A minibinder for Clostridia holo-[acyl-carrier-protein] synthase, trial by trial

The target is holo-[acyl-carrier-protein] synthase from Clostridia, an enzyme that attaches the phosphopantetheine arm of coenzyme A to acyl carrier protein. The sequence used may be one domain of it.

Target sequence: MIKGLGCDVCAISRMQKALEDSRFTDRFFTEYERGYIGARKNAAQTAAGIFAAKEAFVKALGTGFGPLGTRDIGIRHNEKGAPYYETTEKMLSAMAEAGAIRALLSVSHDGDTAMAVCILDDGA

The site is mostly strand. One stretch runs from the target's Met1 to Val9, another from Ser106 to Ile119, and a short piece around Lys59 to Gly62 lies at the edge. Much of it is oily (Ile2, Leu5, Val9, Met115, Val117), with charge at Lys3, Asp8 and Asp110.

The binder is a 76-residue helical minibinder.

Starting sequence: GINMDFKGKLSKKEAEKAAKEVEKASELELLEGLGSLVKNGGPTPAEAMLMSKIVQKLEKDDPNAHKKILKYLNEH

This is the structural model for those sequences.
């Protein structure tokens, strides 16, 4: 059963400017994510996708961030470059309150916009 | 009416075509579109683009869209 659905969009040009501010990047992204972003040719696009993915997760929960900080929501990429949630204990606890055991992620971009969708479900 | 009842994975071209119809679609058609997209496993990037546009339209039209979406998905 689907237990949550959230989506978010992030302007890539706004993220380009935000990446110049180390206090923003230190607060928002994990150390792993900052390293990943820094290694990408399209750093702003990658960061905008990660930003949107974290916001989409929170929207899918329907509760706001609450006890979750943005660095508690980890985004990784598989060998094909597709993003996924690195599910932490804090994320699993929040998901369980919504009745979910799995979080699915998809990210796309079009022009200056990165878009993320998060689906929470109870498994299958 | 506009057919948003997708029976399988959408190609990029199909998702883009459907996205052009989102602004004309009724609330029920948009909800049916979301239902079919989530039933086919995790969405592809093209399907995620379409889902994002559907959700944005629903939220624009109704501040209670999140509750309606969850209710619809749980009932269908």
């Amino acid at each position: 059963m689907i237990k949550g659905l959230g989506c978010d969009v992030c302007a890539i040009s706004r993220m380009q400017k935000a990446l110049e501010d180390s206090r923003f990047t230190d607060r928002f992204f994990t150390e792993y994510e900052r390293g990943y972003i820094g290694a990408r040719k399209n750093a702003a696009q990658t960061a905008a996708g990660i930003f949107a993915a974290k916001e989409a997760f929170v929207k899918a929960l329907g509760t706001g961030f609450g006890p979750l900080g943005t660095r508690d929501i980890g985004i990784r990429h598989n060998e094909k470059g597709a993003p996924y949630y690195e599910t932490t204990e804090k994320m699993l606890s929040a998901m369980a309150e919504a009745g979910a055991i799995r979080a699915l992620l998809s990210v796309s971009h079009d022009g200056d916009t990165a878009m993320a969708v998060c689906i929470l479900d109870d498994g299958a | 009416g506009i057919n948003m009842d997708f029976k399988g994975k959408l190609s990029k071209k199909e998702a883009e075509k459907a996205a052009k119809e989102v602004e004309k679609a009724s609330e029920l058609e948009l909800l049916e579109g979301l239902g079919s997209l989530v039933k086919n496993g995790g969405p592809t990037p093209a399907e995620a683009m379409l889902m994002s546009k559907i959700v944005q339209k629903l939220e624009k039209d109704d501040p209670n869209a999140h509750k309606k979406i969850l209710k619809y998905l749980n009932e269908h």

Its helix 2 places Leu34 on the target's Leu5, and helix 3 lays Ala48, Met49, Met51 and Ser52 along the strands. Helix 4 brings Leu70 to Gly4 and Asn74 to Met1. Every structure and every ranking here is computed; nothing has been measured in a laboratory. Each trial mutates the best design so far, called the parent.

1. Trial 1 is p.Gly42Glu/p.Ser52Ala, and its predicted effect is neutral, so the parent stays. Gly42 is in a loop at the rim, and Glu42 still only grazes the target. On helix 3, Ser52 rests on the target's Met115, whereas Ala52 rests on Cys7. Both residues at 52 are small, which may be why little changes.

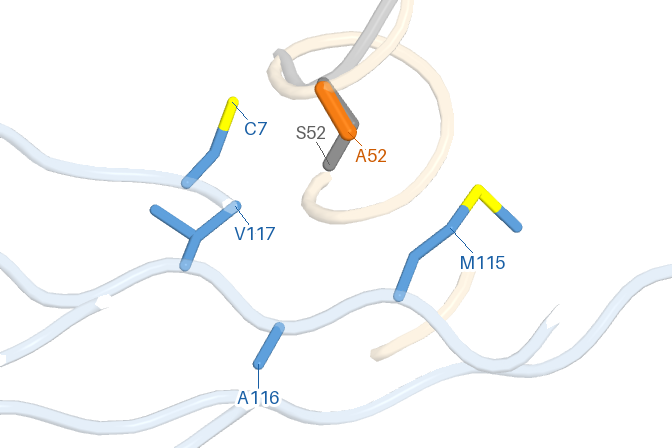
Close-up of p.Ser52Ala beside the target's Cys7, Met115, Ala116 and Val117, with the old side chain gray, the new one orange and the target blue. In every panel, a dashed line is a polar contact in that particular model; the text goes by what most predictions agree on, which may be fewer bonds.

2. Trial 2 is p.Ala48Met/p.Met49Phe, neighbors on helix 3. It ranks lower than the parent, which stays. Ala48 sits against the target's Ser106 and Val117; Met48 spreads further, from Ser106 to Val117. Phe49 keeps the contact with Met115. Meanwhile the binder's Pro43 loses both its backbone hydrogen bond to Ser106 and its packing there. The added bulk may push the nearby loop away, though the trial cannot say which mutation matters.

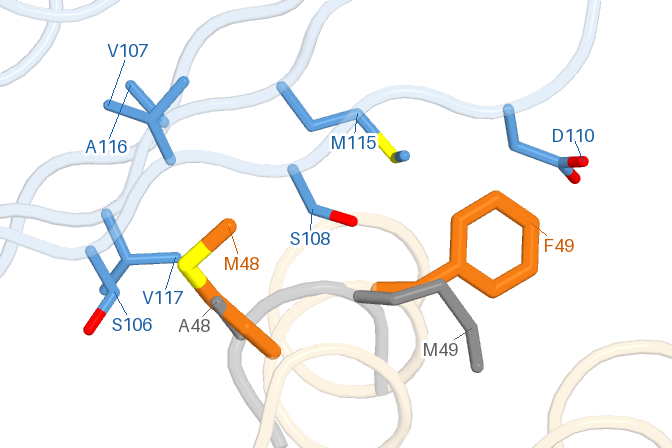
Close-up of p.Ala48Met/p.Met49Phe near the target's Ser106, Ser108, Met115 and Val117.

3. Trial 3 is p.Leu34Phe/p.Gln56Asn/p.Leu73Gly. Predicted affinity decreases sharply, and the parent is kept. In the parent, Leu34 on helix 2 covers the target's Leu5, Gln56 on helix 3 brushes Val9, and Leu73 on helix 4 lies near Ile2 and Leu5. The variant's binding pose is too uncertain to read, so no new contacts can be compared. One plausible factor is that Gly73 has no side chain to offer this oily patch.

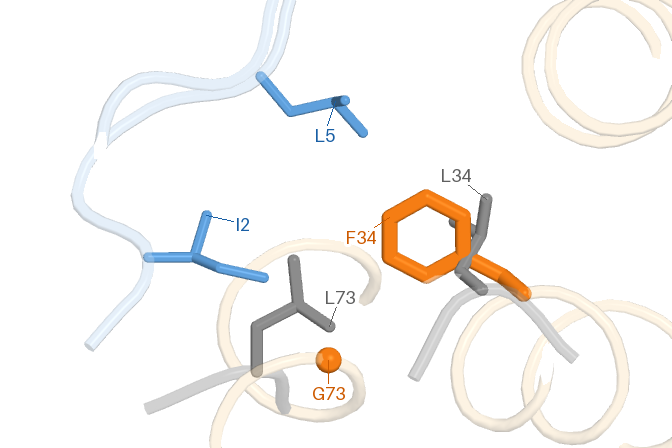
Close-up of p.Leu34Phe and p.Leu73Gly near the target's Ile2 and Leu5.

4. Trial 4 is p.Leu34Val/p.Asn74Tyr, and the predicted effect is negative; the parent remains. Leu34 covers the target's Leu5, and Asn74, near the end of helix 4, touches Met1. Again the model gives no trustworthy placement for the variant, so the contacts explain nothing directly. Tyr74 is much larger than Asn74 and may not fit the same space.

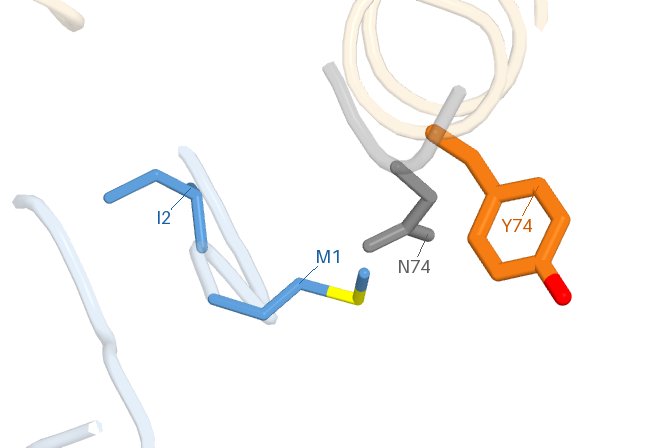
Close-up of p.Asn74Tyr near the target's Met1 and Ile2.

5. Trial 5 is p.Gly35Arg/p.Asn40Gln, both on helix 2. It ranks higher and becomes the new parent. Neither position has a steady contact with the target, before or after. Elsewhere, Asn74 now also packs against the target's Ile2, while Pro43 gives up its packing on Ser106 but keeps its backbone hydrogen bond. These small shifts do not account for the gain, and its cause stays open.

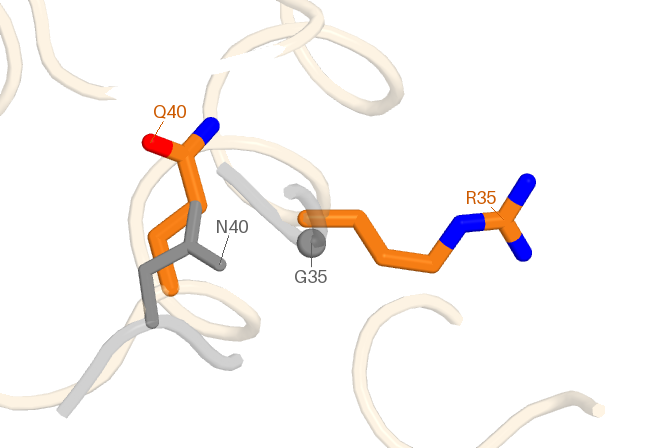
Close-up of p.Gly35Arg/p.Asn40Gln, where no target residue is close enough to be drawn.

6. Trial 6 is p.Pro45Glu/p.Gln56Ala on helix 3. Predicted affinity decreases, and the parent stands. Pro45 makes a backbone hydrogen bond to the target's Ser108 and also packs against it. Glu45 keeps the bond but loses the packing, and Ala56 no longer reaches Val9. A charged side chain in place of a compact nonpolar one may explain the loss at 45, but the two mutations are not separated.

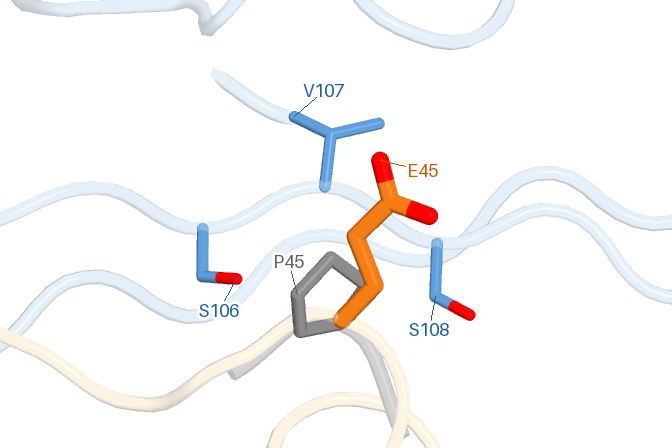
Close-up of p.Pro45Glu near the target's Ser106, Val107 and Ser108.

7. Trial 7 is p.Pro43Phe/p.Ser52His, and the predicted effect is positive, giving a new parent. In the loop before helix 3, Pro43 has a backbone hydrogen bond to the target's Ser106 and packs on Ile119; Phe43 trades both for packing on Val117. On helix 3, Ser52 leaves Met115 and His52 settles on Val9. The binder's Lys12 now forms a salt bridge with Asp110, and Pro45 packs on His109 and Asp110. Backbone hydrogen bonds from Thr44 and Pro45 disappear, as does Val38's contact with Ile2. The new salt bridge may outweigh these losses, but the pair shares the credit.

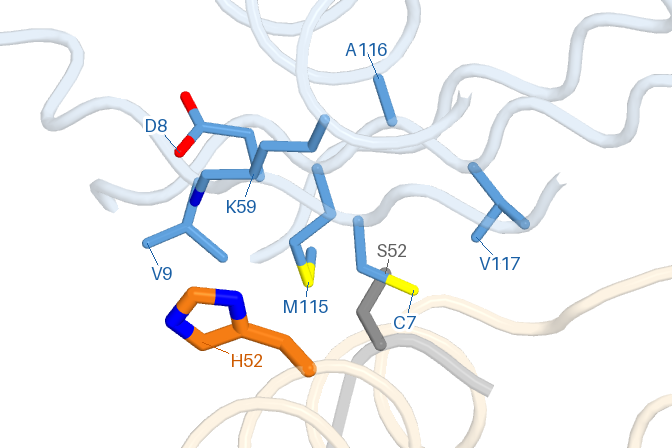
Close-up of p.Ser52His near the target's Cys7, Asp8, Val9, Lys59 and Met115.

8. Trial 8 is p.Lys12Glu/p.His52Glu. It ranks far lower, so the parent is unchanged. Lys12, on helix 1, had paired with the target's Asp110; Glu12 instead sets a like charge beside it. Glu52 still packs on Val9 and adds Cys7, but lies close to the acidic Asp8. Met49 also loses Val9, and His66 loses Gly62. Repulsion between negative charges is the likely reason, with either mutation able to contribute.

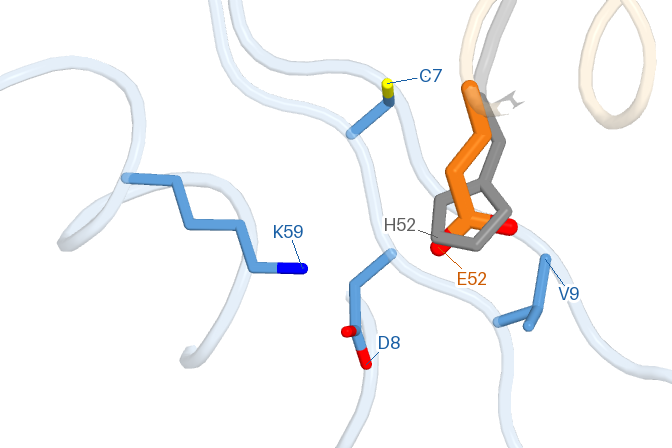
Close-up of p.His52Glu near the target's Cys7, Asp8, Val9 and Lys59.

9. Trial 9 is p.Leu34Val/p.Leu70Asp, and predicted affinity decreases by a large margin; the parent holds. Val34 only skims the target's Leu5, which Leu34 had covered. On helix 4, Leu70 packs on Ile2, Lys3 and Gly4, while Asp70 merely grazes this strand. Val38 gains Ile119 and Met51 swaps Val117 for Leu5, but Met49 loses Val9 and the Lys12 salt bridge is gone. A short, charged side chain probably suits the oily surface at 70 poorly.

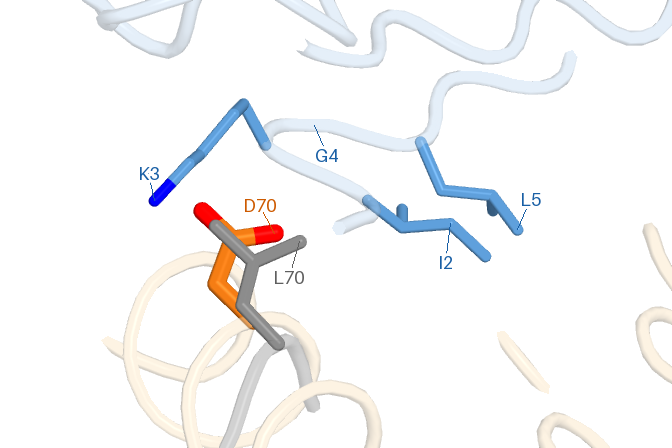
Close-up of p.Leu70Asp near the target's Ile2, Lys3, Gly4 and Leu5.

10. Trial 10 is p.Lys12Glu/p.Phe43His/p.His52Phe. The predicted effect is strongly negative, and the parent is retained. Glu12 touches nothing, so the salt bridge with the target's Asp110 is lost. His43 gives up Val117 for a hydrogen bond to Ser106. Phe52 gains ground, packing on Cys7, Asp8, Val9 and Met115. Val38 also picks up Ile2 and Ile119, and Pro45 regains its backbone bond to Ser108 while losing His109 and Asp110; Ala48 leaves Met115. The broader contact at 52 evidently does not compensate, perhaps because the charge pairing is missing.

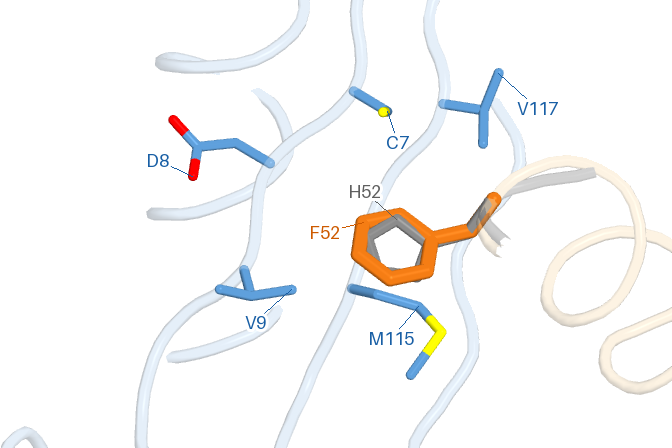
Close-up of p.His52Phe near the target's Cys7, Asp8, Val9, Met115 and Val117, with the old binder laid onto the new pose.

11. Trial 11 is p.Met51Leu/p.Ile69Leu/p.Asn74Gln. It ranks far below the parent, which stays. Leu51 keeps Met51's contacts with the target's Cys7 and Val117, and Leu69 packs on Leu5 where Ile69 only brushed it. Gln74 keeps its side-chain hydrogen bond to the backbone of Ile2 and its contact with Met1, but no longer packs on Ile2. Val55 gains Cys7, and His66 gains a hydrogen bond to the backbone of Leu5. Leu70 loses Ile2, and the salt bridge from Lys12 to Asp110 vanishes. That last loss may contribute, yet so large a drop is not fully explained by the contacts.

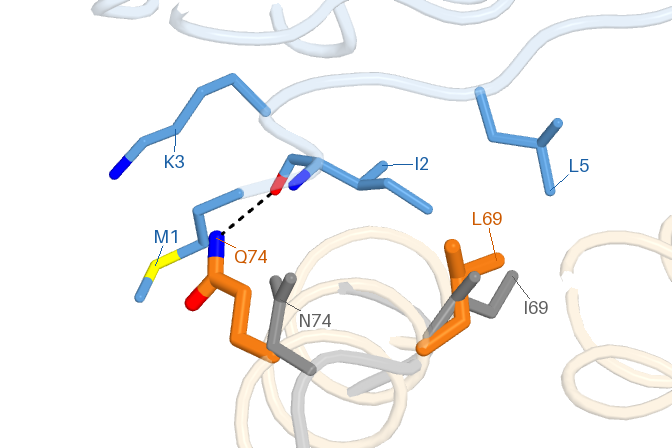
Close-up of p.Asn74Gln and p.Ile69Leu near the target's Met1, Ile2, Lys3 and Leu5.

12. Trial 12 is p.Pro45Asn/p.Asn74Trp, and predicted affinity decreases greatly. The parent carries on. Pro45 had packed on the target's Ser108, His109 and Asp110, while Asn74 had held Met1 and Ile2, with a side-chain hydrogen bond to the backbone of Ile2. The variant has no reliable pose, so what replaces these contacts is unknown. Trp74 is far bulkier than Asn74 and may be too large for this spot.

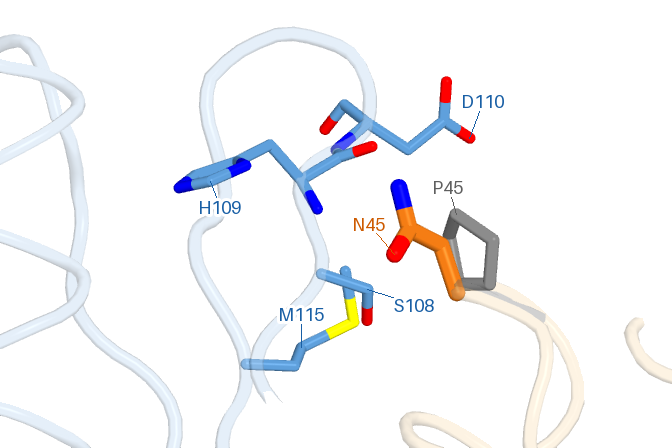
Close-up of p.Pro45Asn near the target's Ser108, His109, Asp110 and Met115, with the variant laid onto the earlier design's pose.

13. Trial 13 is p.Pro45Lys/p.Leu73Ile. The predicted effect is strongly negative, and the parent stays in place. Lys45 still packs on the target's Ser108 and its side chain bonds to the backbone of His109, but the packing on His109 and Asp110 goes. Ile73 keeps Ile2 and loses Leu5. Phe43 gains Ile119; Ala48 loses Met115, Met49 loses Val9, and Lys12 loses its salt bridge with Asp110. One new hydrogen bond probably cannot repay the lost packing and charge pairing.

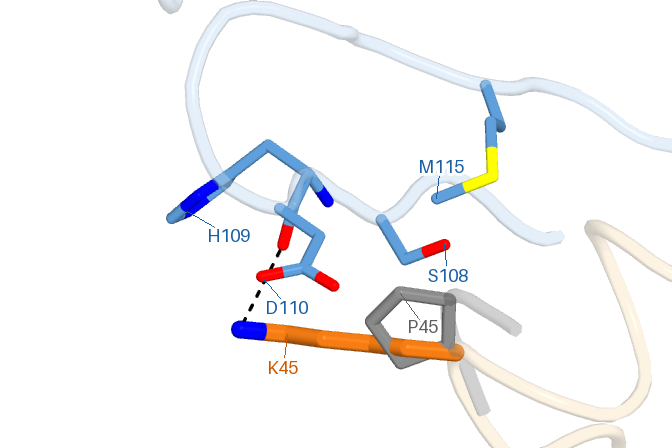
Close-up of p.Pro45Lys near the target's Ser108, His109, Asp110 and Met115.

14. Trial 14 is p.Leu34Ala/p.Val55Met/p.Leu73His, and it ranks far lower; the parent is kept. Ala34 no longer reaches the target's Leu5, and His73 holds Ile2 but not Leu5. Met55 does pack on Leu5, which Val55 only brushed. Met51 moves from Cys7 to Leu5, Val38 gains Ile2, and Phe43 gains a backbone hydrogen bond to Ser106, while Met49 loses Val9 and His66 loses Gly62. Ala34 is probably too small to cover Leu5, though its share of the drop is not isolated.

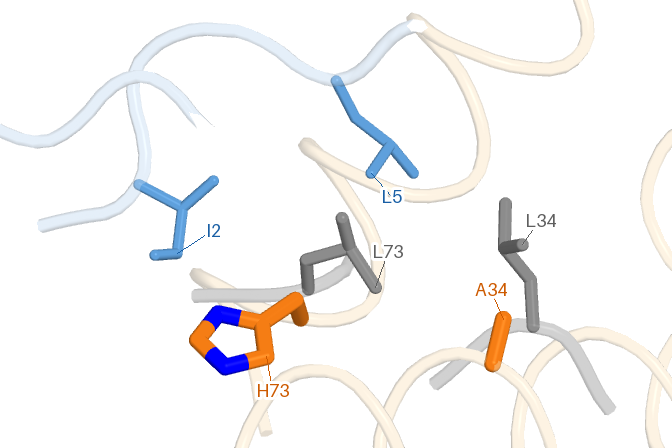
Close-up of p.Leu73His and p.Leu34Ala near the target's Ile2 and Leu5.

15. Trial 15 is p.Ile2Ser/p.Gly42Glu/p.His66Arg. It ranks higher and becomes the parent. Positions 2 and 42 lie in loops with no steady target contact, before or after. On helix 4, His66 packs on the target's Gly62; Arg66 keeps that and adds side-chain hydrogen bonds to the backbone of Lys3, Ala60 and Leu61. Met51 loses Cys7. The long, polar Arg66 is the likeliest source of the gain, but no variant tests it alone.

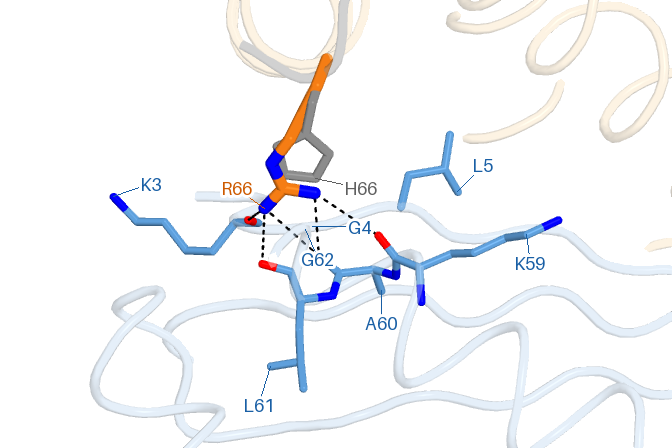
Close-up of p.His66Arg near the target's Lys3, Lys59, Ala60, Leu61 and Gly62.

16. Trial 16 is p.Met49Phe/p.Arg66Gln/p.Leu70Asn, and predicted affinity decreases, leaving the parent in place. Phe49 keeps the target's Met115 but drops Val9 and Thr113. Gln66 bonds to the backbone of Leu5 and Lys59 and packs on Lys59, in place of Arg66's contacts. Asn70 packs only on Gly4, though its side chain bonds to the backbone of Leu5 and Ala60. Val38 gains Ile2, and Met51 and Ile69 gain Leu5. Phe43 loses Ser106, and Lys12 loses its salt bridge with Asp110, although Glu16 also moves away from that like charge. New polar bonds may not make up for the nonpolar packing lost at 49 and 70.

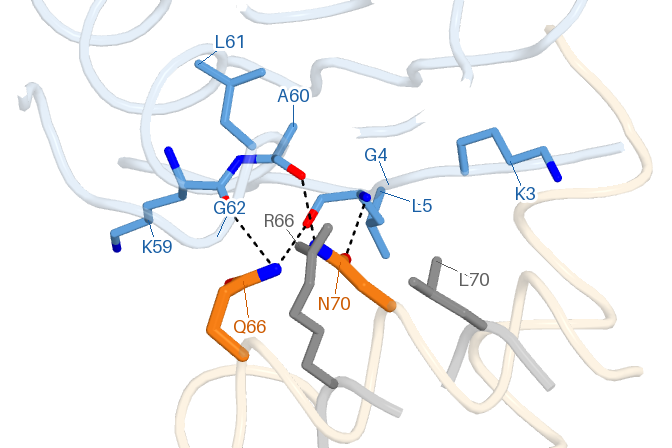
Close-up of p.Arg66Gln and p.Leu70Asn near the target's Lys3, Gly4, Leu5, Lys59 and Ala60.

The best design overall is therefore the one from Trial 15. It ranks far higher than the start, and its predicted interface is confident. It carries p.Ile2Ser/p.Gly35Arg/p.Asn40Gln/p.Gly42Glu/p.Pro43Phe/p.Ser52His/p.His66Arg.

Final sequence: GSNMDFKGKLSKKEAEKAAKEVEKASELELLEGLRSLVKQGEFTPAEAMLMHKIVQKLEKDDPNARKKILKYLNEH

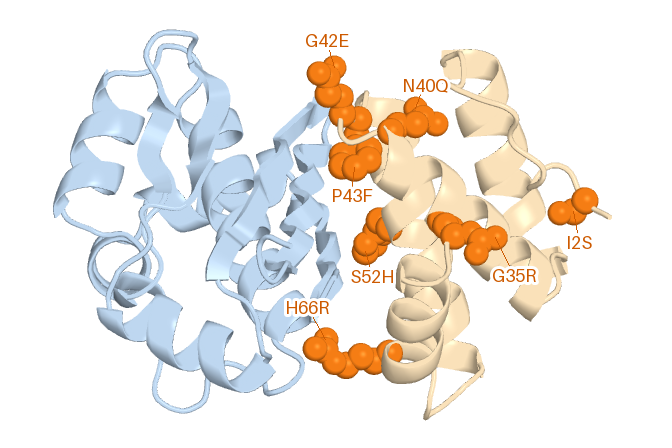
The whole final complex, target pale blue and binder pale orange, with the side chains that differ from the start as orange spheres.

What does this target want from a binder? Along its first strand, the predictions favor nonpolar side chains of the right size: Leu34 over Leu5, Leu70 over Ile2 to Gly4, and Leu73 by Ile2. Every replacement tried at these positions ranks lower, always alongside other mutations. Near the end of helix 4, Asn74 is favored over the larger Gln, Tyr and Trp, again only in combinations.

Facing the second strand, the predictions favor compact Pro45 over Glu, Asn or Lys, and Ala48 and Met49 over the bulkier residues tried. Phe43 and His52 arrive together in a better design, so their separate worth is unknown. Near Asp110 a positive side chain such as Lys12 looks best, and both trials with Glu12 fall far. Acids are best kept away from Asp110 and Asp8; Glu16 still sits near Asp110 in the final design, and no trial changes it. At the edge, a long side chain that can bond to exposed backbone, like Arg66, appears to suit Lys3, Ala60 and Leu61.

Two cautions remain. More contact is not always better, as Met48 and Phe52 show, and some gains, like that of p.Gly35Arg/p.Asn40Gln, come from positions that never touch the target.